Designing a minibinder against a Flavobacteriales DUF3996 protein

The target is a DUF3996 domain-containing protein from a Flavobacteriales bacterium.

Target sequence: MKKLYLLLFCLLPLSMQAQDYRTAFGVRLGFSKGLTIKHVVQDHQAIEGILSTRWKGYHLIGLYEWHKDMINDLRSGNLCWFYGIGAHVGYYPTVQYYYNPNGVYYTTSVTPVGIDGIIGLEYMFTRFPLVVSLDAKPYFEFIYPGPDFIDVALSARFYIE

Starting binder, the first template: WEDYLEMLRIILIMTERAIRIHERMLEYVEKMIEAAREEGDHELLPHYEEKEKEFEEGIREFKAVRRALRRRIKIAEKIVEAERNN

Folding the sequences together gives this model.
Amino acid sequence: MKKLYLLLFCLLPLSMQAQDYRTAFGVRLGFSKGLTIKHVVQDHQAIEGILSTRWKGYHLIGLYEWHKDMINDLRSGNLCWFYGIGAHVGYYPTVQYYYNPNGVYYTTSVTPVGIDGIIGLEYMFTRFPLVVSLDAKPYFEFIYPGPDFIDVALSARFYIE
Amino acid sequence: WEDYLEMLRIILIMTERAIRIHERMLEYVEKMIEAAREEGDHELLPHYEEKEKEFEEGIREFKAVRRALRRRIKIAEKIVEAERNN
Repeated sequence: MKKLYLLLFCLLPLSMQAQDYRTAFGVRLGFSKGLTIKHVVQDHQAIEGILSTRWKGYHLIGLYEWHKDMINDLRSGNLCWFYGIGAHVGYYPTVQYYYNPNGVYYTTSVTPVGIDGIIGLEYMFTRFPLVVSLDAKPYFEFIYPGPDFIDVALSARFYIE
Repeated sequence: WEDYLEMLRIILIMTERAIRIHERMLEYVEKMIEAAREEGDHELLPHYEEKEKEFEEGIREFKAVRRALRRRIKIAEKIVEAERNN
């Protein structure tokens, strides 16, 4: 199974002439912490998927991202920035909600659905199959009517070319 | 070993920036909690309190990563220094 996934990822980059990575997978630390995968679909355009967990809940986030080079040919790698848009769906089986003048709260299950923007910096190491990023992901919730906010995260991914 | 040390240092820089950003965002959230209590905005207060907890957890996690990175950098620096002396 693992060997088949590696073979499939290697075959995907053969049709594109990039010094950049084609597919990268790894971990994300932030409010939407968990597993992340980013796959380049066109020149400097990628899809990112995030499967995260928080407060005993789950989120599935999908993002379409545009990458722009900033500084290439640094001693240890290349720096770019990216921006994108996407959406998410989640499930919180037991979440405390405050919706009361006296601060009294109750617990219930919630399925949040929303949209996301993202902006970030990404450093691709040339001597290691590693790419790291720092991003800010503002989000808007349709079903969970709390204050919208920003998820700031650090990601580390192993890339395949 | 020098390439590995440089990698660790770059990751540390990004981790420290993540910590700093989260600390600033926590400050803003704490100010919003104070403002909501003073104005009696009970509808928003629990949402901001939830965000405060989220930022506090994130800071702890990033600081743990920072500690691990600092330890590995210290070891890598000794190895690089030893290689130069050979």

Every structure and binding outcome here comes from computational prediction, and none has been measured in an assay.

The first variant changes the binder's R to M at position 17, H to E at 42 and P to A at 46. R17 grazes target L134, and the other two make no lasting contact. What happens to predicted binding? It stays about the same, so the template stands. M17 settles against target L134, a natural hydrophobic pairing, but the set brings no net gain.

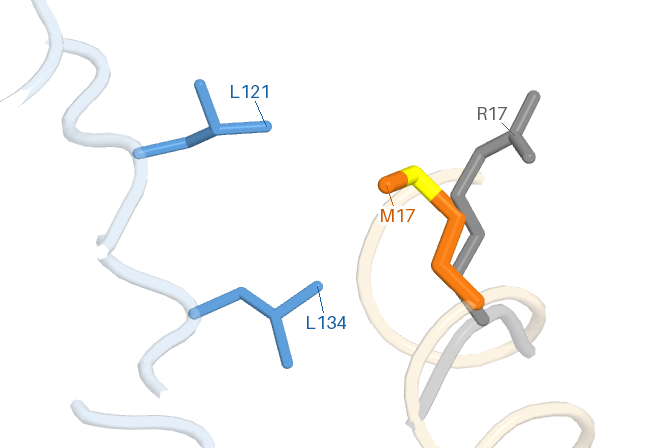
R to M at position 17 near target L121 and L134, with the old side chain gray, the new one orange and target residues blue. These views use one predicted model apiece and draw its polar contacts as dashes; the text counts only contacts that most of the models share.

Take M to L at position 7, I to V at 10 and E to A at 54. M7 lies against target F125, F128 and L130, I10 against Y123 and F125, and E54 against F31 and R54, forming a salt bridge with the latter. Would dropping this variant mean missing a better binder? No, predicted binding declines sharply. V10 keeps its partners, but L7 loses target F128 and A54 loses target R54. The shorter side chains probably fill the interface less well, though none can be blamed alone.

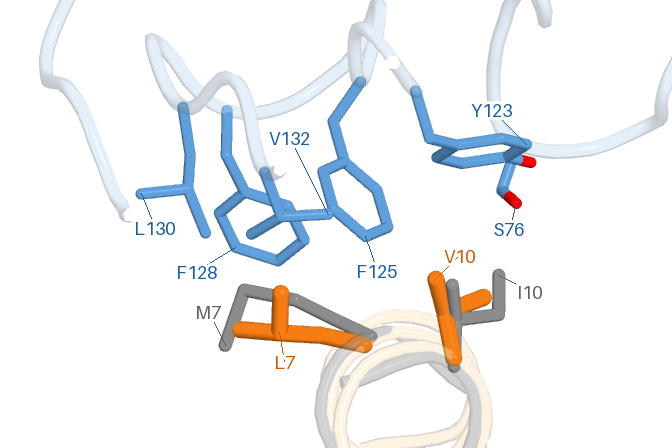
M to L at position 7 and I to V at 10, with target Y123, F125, F128 and L130.

Binder Y4 brushes target F128, I11 rests on V132, and F55 meets F31 and F149. How do Y to Q at position 4, I to T at 11 and F to Y at 55 alter recognition? Predicted recognition worsens greatly. The binder cannot be placed reliably, so there are no new contacts to read. Each mutation adds polarity beside hydrophobic target residues, a plausible shared cause.

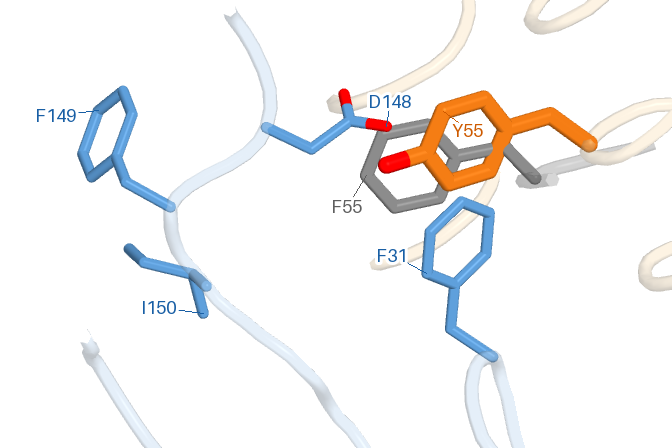
F to Y at position 55, with target F31, D148, F149 and I150.

Does F to E at position 55, replacing the ring that meets target F31 and F149, improve recognition? No, it is predicted to worsen. E55 still touches target F31 but loses F149. As the only mutation, it suggests that this aromatic patch favors a nonpolar partner over a carboxylate, which is costly to strip of water.

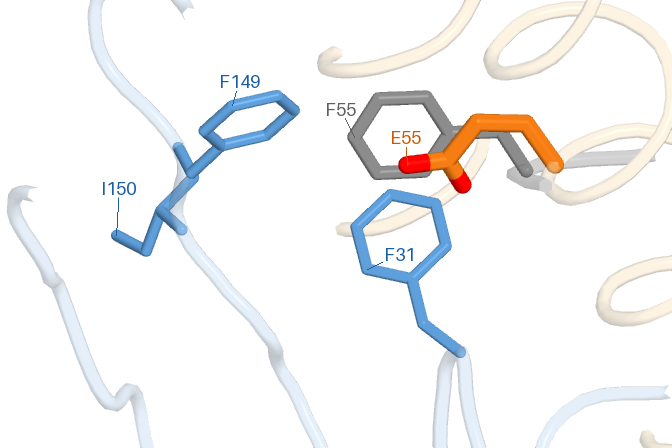
F to E at position 55, with target F31, F149 and I150.

Binder E49, in the second helix, has no steady partner on the target. Is E to S at position 49 likely to make the binder stickier? No, predicted binding is essentially unchanged. S49 finds no partner either, so this position probably matters little to the interface.

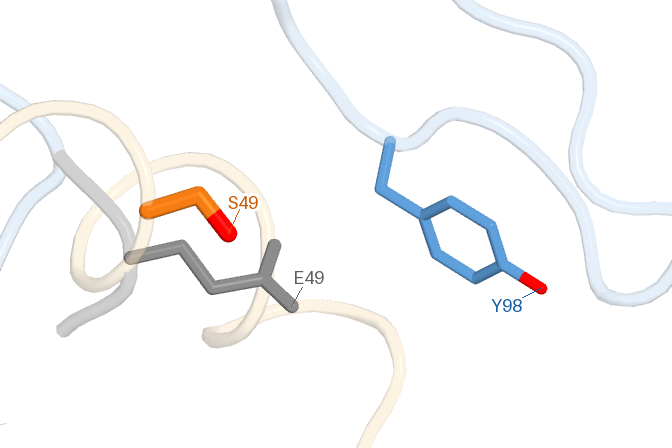
E to S at position 49, with target Y98.

Consider M to I at position 7, H to F at 42 and E to W at 61. M7 touches target F125, F128 and L130, H42 sits in a loop without stable contact, and E61 pairs with target K33. Is this variant affinity-enhancing, affinity-reducing or neutral? It is predicted to be affinity-reducing. I7 loses target F128, as leucine did, and F42 stays unengaged. W61 leans on target L29 and K33, but the salt bridges to K33 from both 61 and 57 disappear. Lost reach and lost charge pairing may both contribute.

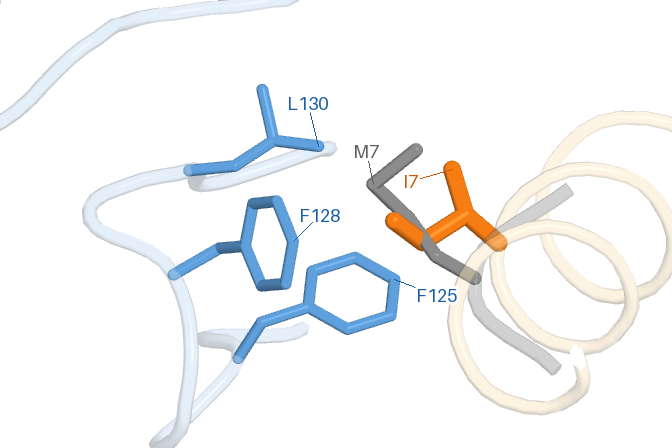
M to I at position 7, with target F125, F128 and L130.

Next come H to V at position 47, E to M at 50 and E to Y at 57. H47 lies along target G146 and P147, E50 has no regular partner, and E57 forms a salt bridge with target K33. What is the effect on predicted binding? Very little. V47 keeps target P147, M50 reaches W55, and Y57 only skims K33. Either these contacts matter little or gains offset losses.

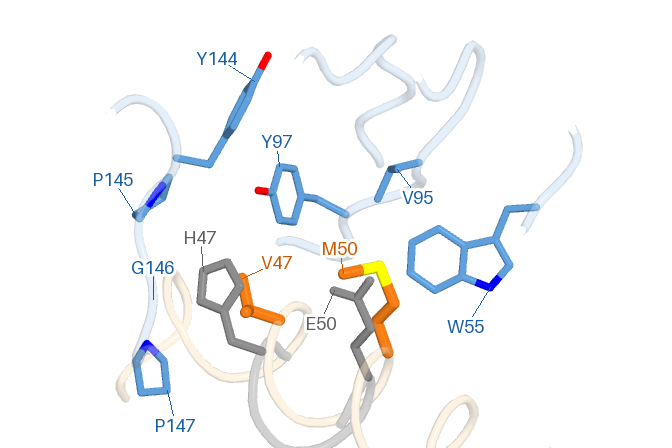
H to V at position 47 and E to M at 50, with target W55, Y144, G146 and P147.

Another variant has E to D at position 6, K to S at 51 and F to Y at 62. E6 pairs with target R75 and touches S76, K51 hydrogen-bonds to Y139 and lies against F149, and F62 contacts L29 and L154. Would discarding it forfeit a better binder? No, predicted binding falls. D6 keeps the salt bridge but loses target S76, S51 trades its partners for a hydrogen bond to D148, and Y62 adds hydrogen bonds to the backbone of L29 and L154. Binder positions 29 and 55 also lose target F149, so the new bonds may not repay the lost packing.

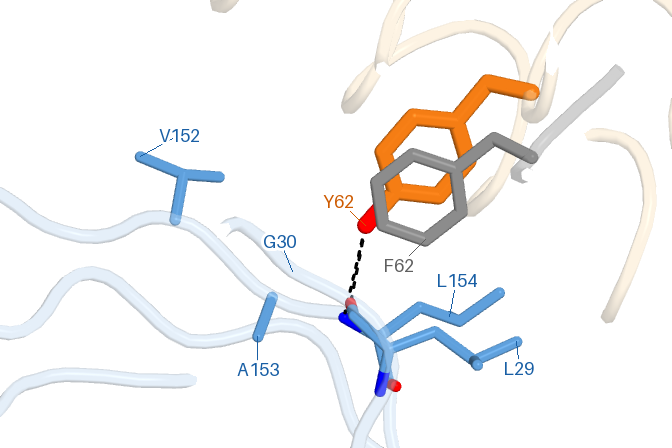
F to Y at position 62, with target L29, G30 and L154.

How does E to L at position 6, replacing the glutamate that engages target R75 and S76, alter recognition? Predicted recognition becomes much worse. L6 loses the salt bridge and scarcely reaches target S76. This lone mutation suggests that the polar target loop needs a polar partner.

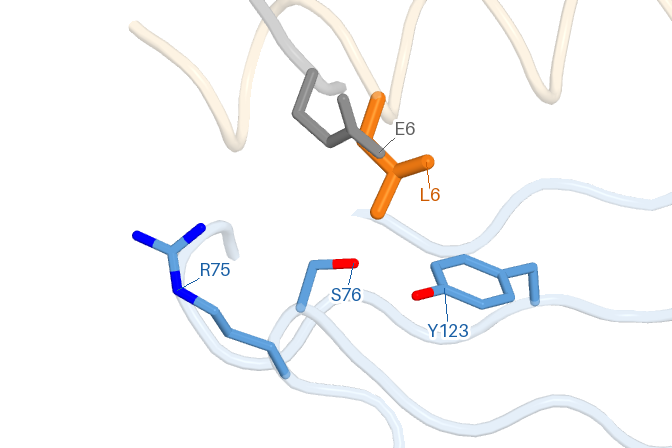
E to L at position 6, with target R75, S76 and Y123.

Binder M7 contacts target F125, F128 and L130, R17 just reaches L134, and H47 meets G146 and P147. Do M to Y at position 7, R to F at 17 and H to Y at 47 improve recognition? No, predicted recognition worsens. Y7 gains target S76 and a hydrogen bond to the R127 backbone but loses L130. F17 rests on target L134, and Y47 hydrogen-bonds to the P147 backbone while losing G146. Each replacement for M7 has given up part of its hydrophobic patch, so methionine's flexibility may matter, although it is never changed alone.

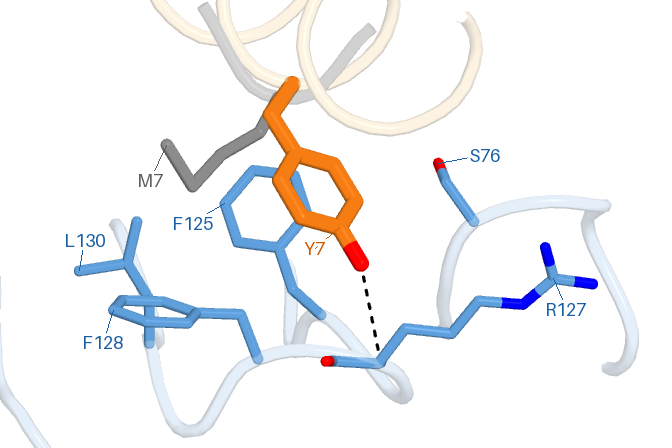
M to Y at position 7, with target S76, F125, R127, F128 and L130.

Now take M to F at position 14, I to V at 21 and E to M at 54. M14 touches target V132, S133 and L154, I21 touches V152, and E54 meets F31 and pairs with R54. Is the binder likely to be stickier? Yes, predicted binding improves, and this variant becomes the template. F14 extends to target L121, Y123 and L134, and V21 keeps V152. M54 gives up the salt bridge but holds target F31 and R54 and adds W55. Broader hydrophobic packing is the likely reason, though the credit cannot be divided. That salt bridge appears dispensable, so the earlier alanine may simply have been too small.

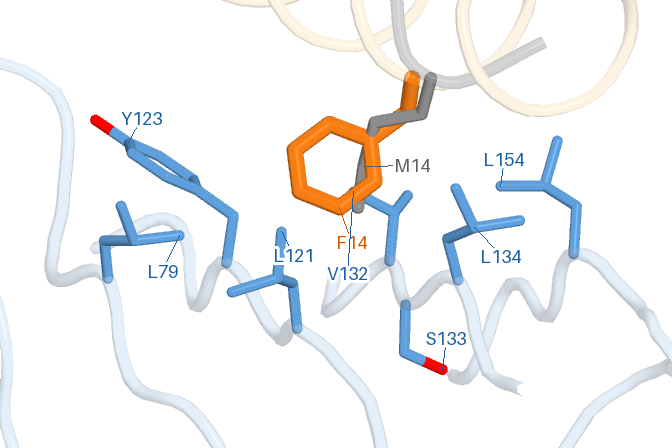
M to F at position 14, with target L121, Y123, V132, S133, L134 and L154.

On this template, binder E57 still pairs with target K33. Does E to Q at position 57 enhance affinity, reduce it or leave it alone? The prediction is neutral, and the template stays. Q57 hardly meets target K33. This salt bridge seems to add little, perhaps because binder E61 pairs with the same lysine.

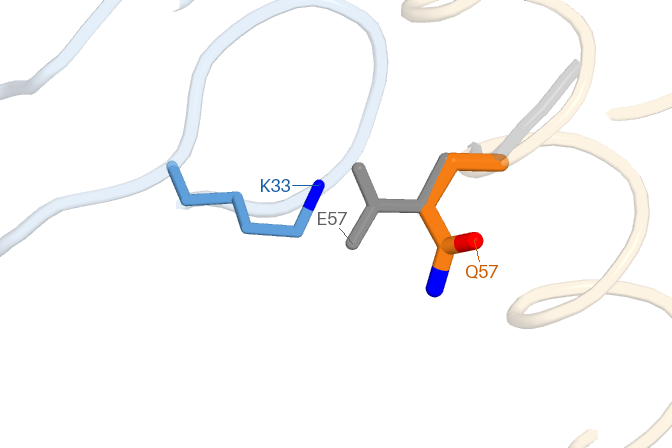
E to Q at position 57, with target K33.

Binder F62 now lies against target L29, G30 and L154. What does F to L at position 62 do to predicted binding? It improves it, and the mutation is carried forward. L62 keeps target L29 and L154 and releases G30, while binder T15 takes over from F14 in touching L154. The contacts do not clearly explain the gain, but a smaller aliphatic side chain may fit more comfortably than either ring tried here.

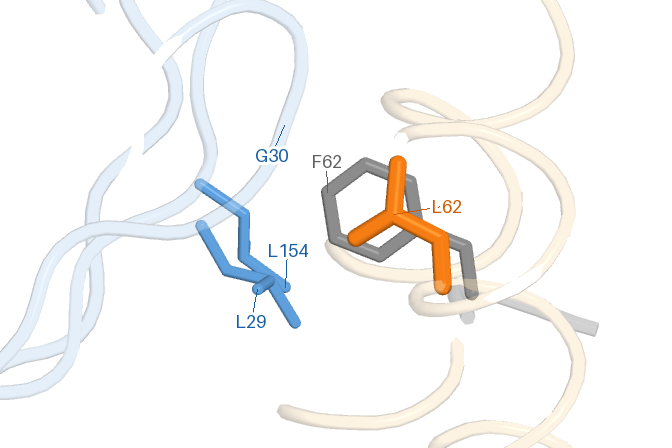
F to L at position 62, with target L29, G30 and L154.

Consider D to L at position 3, E to V at 6 and I to K at 10. D3 pairs with target R127 and touches F128, E6 now hydrogen-bonds to S76, and I10 rests on Y123 and F125. Would setting this variant aside lose a better binder? No, predicted binding drops steeply, and no dependable complex emerges. Nonpolar residues replace polar partners while a charge replaces a hydrophobic one, so any of these mismatches could be responsible.

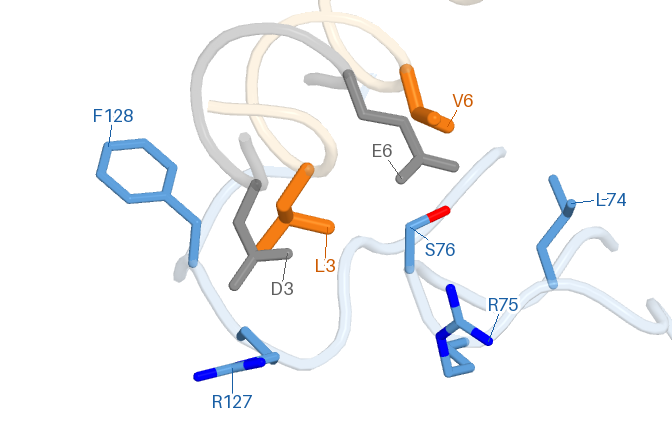
D to L at position 3 and E to V at 6, with target R75, S76, R127 and F128.

Binder T15 touches target L154, H47 follows the loop from Y144 to P147, and E61 touches L29 and pairs with K33. How do T to I at position 15, H to Y at 47 and E to R at 61 alter recognition? Predicted recognition is far worse, so the template stands. I15 keeps target L154, and Y47 hydrogen-bonds to the P147 backbone but loses P145 and G146. R61 puts a positive charge beside target K33, which also loses its salt bridge with binder E57. Repulsion is a plausible cause, though it is not tested alone.

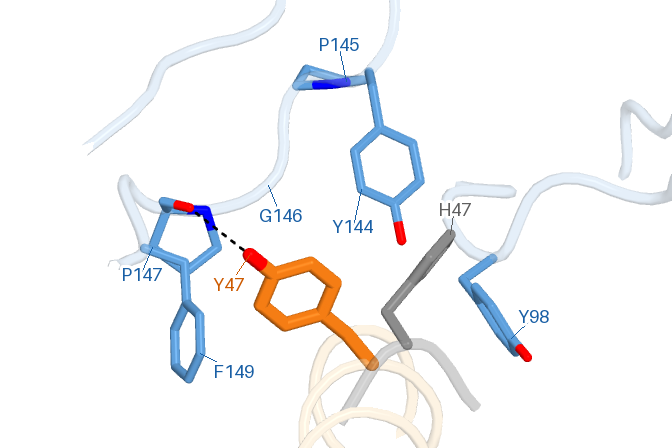
H to Y at position 47, with target Y144, P145, G146 and P147.

The best design carries M to F at position 14, I to V at 21, E to M at 54 and F to L at 62. It is predicted to bind far better than the starting binder, with a confidently modelled interface.

Final sequence: WEDYLEMLRIILIFTERAIRVHERMLEYVEKMIEAAREEGDHELLPHYEEKEKMFEEGIRELKAVRRALRRRIKIAEKIVEAERNN

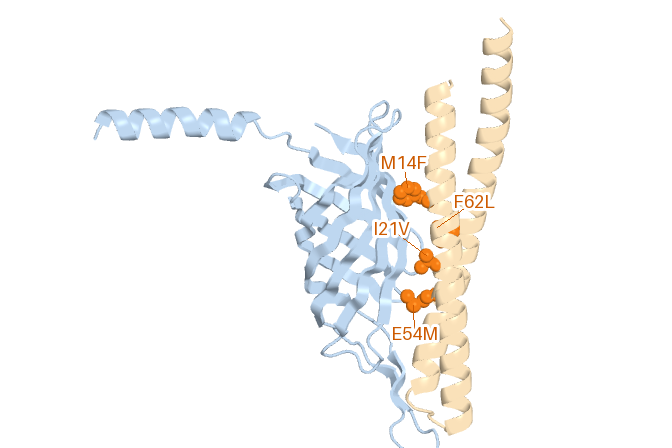
The final complex, with the target pale blue, the binder pale orange and side chains that differ from the start as orange spheres.

The predictions favor broad hydrophobic coverage of the target's strands, edged with polar partners. In the binder's first helix, that means flexible M7 against target F125, F128 and L130, nonpolar I10 and I11 nearby, and aromatic F14 across L121, Y123, V132 and L134. Binder H22, never varied, hydrogen-bonds to the backbone of target F31 and V152. In the second helix, they favor M54 by target F31 and W55, F55 between F31 and F149, and leucine at 62 by L29 and L154.

At the edges, the predictions favor E6 beside target R75 and S76, and more tentatively D3 by R127 and E61 by K33. Binder positions 49 and 57 look tolerant. They argue against a nonpolar residue at 6 or a carboxylate at 55 and, on evidence from combined mutations, against positive charge at 10 or 61 and trading packing for extra hydrogen bonds.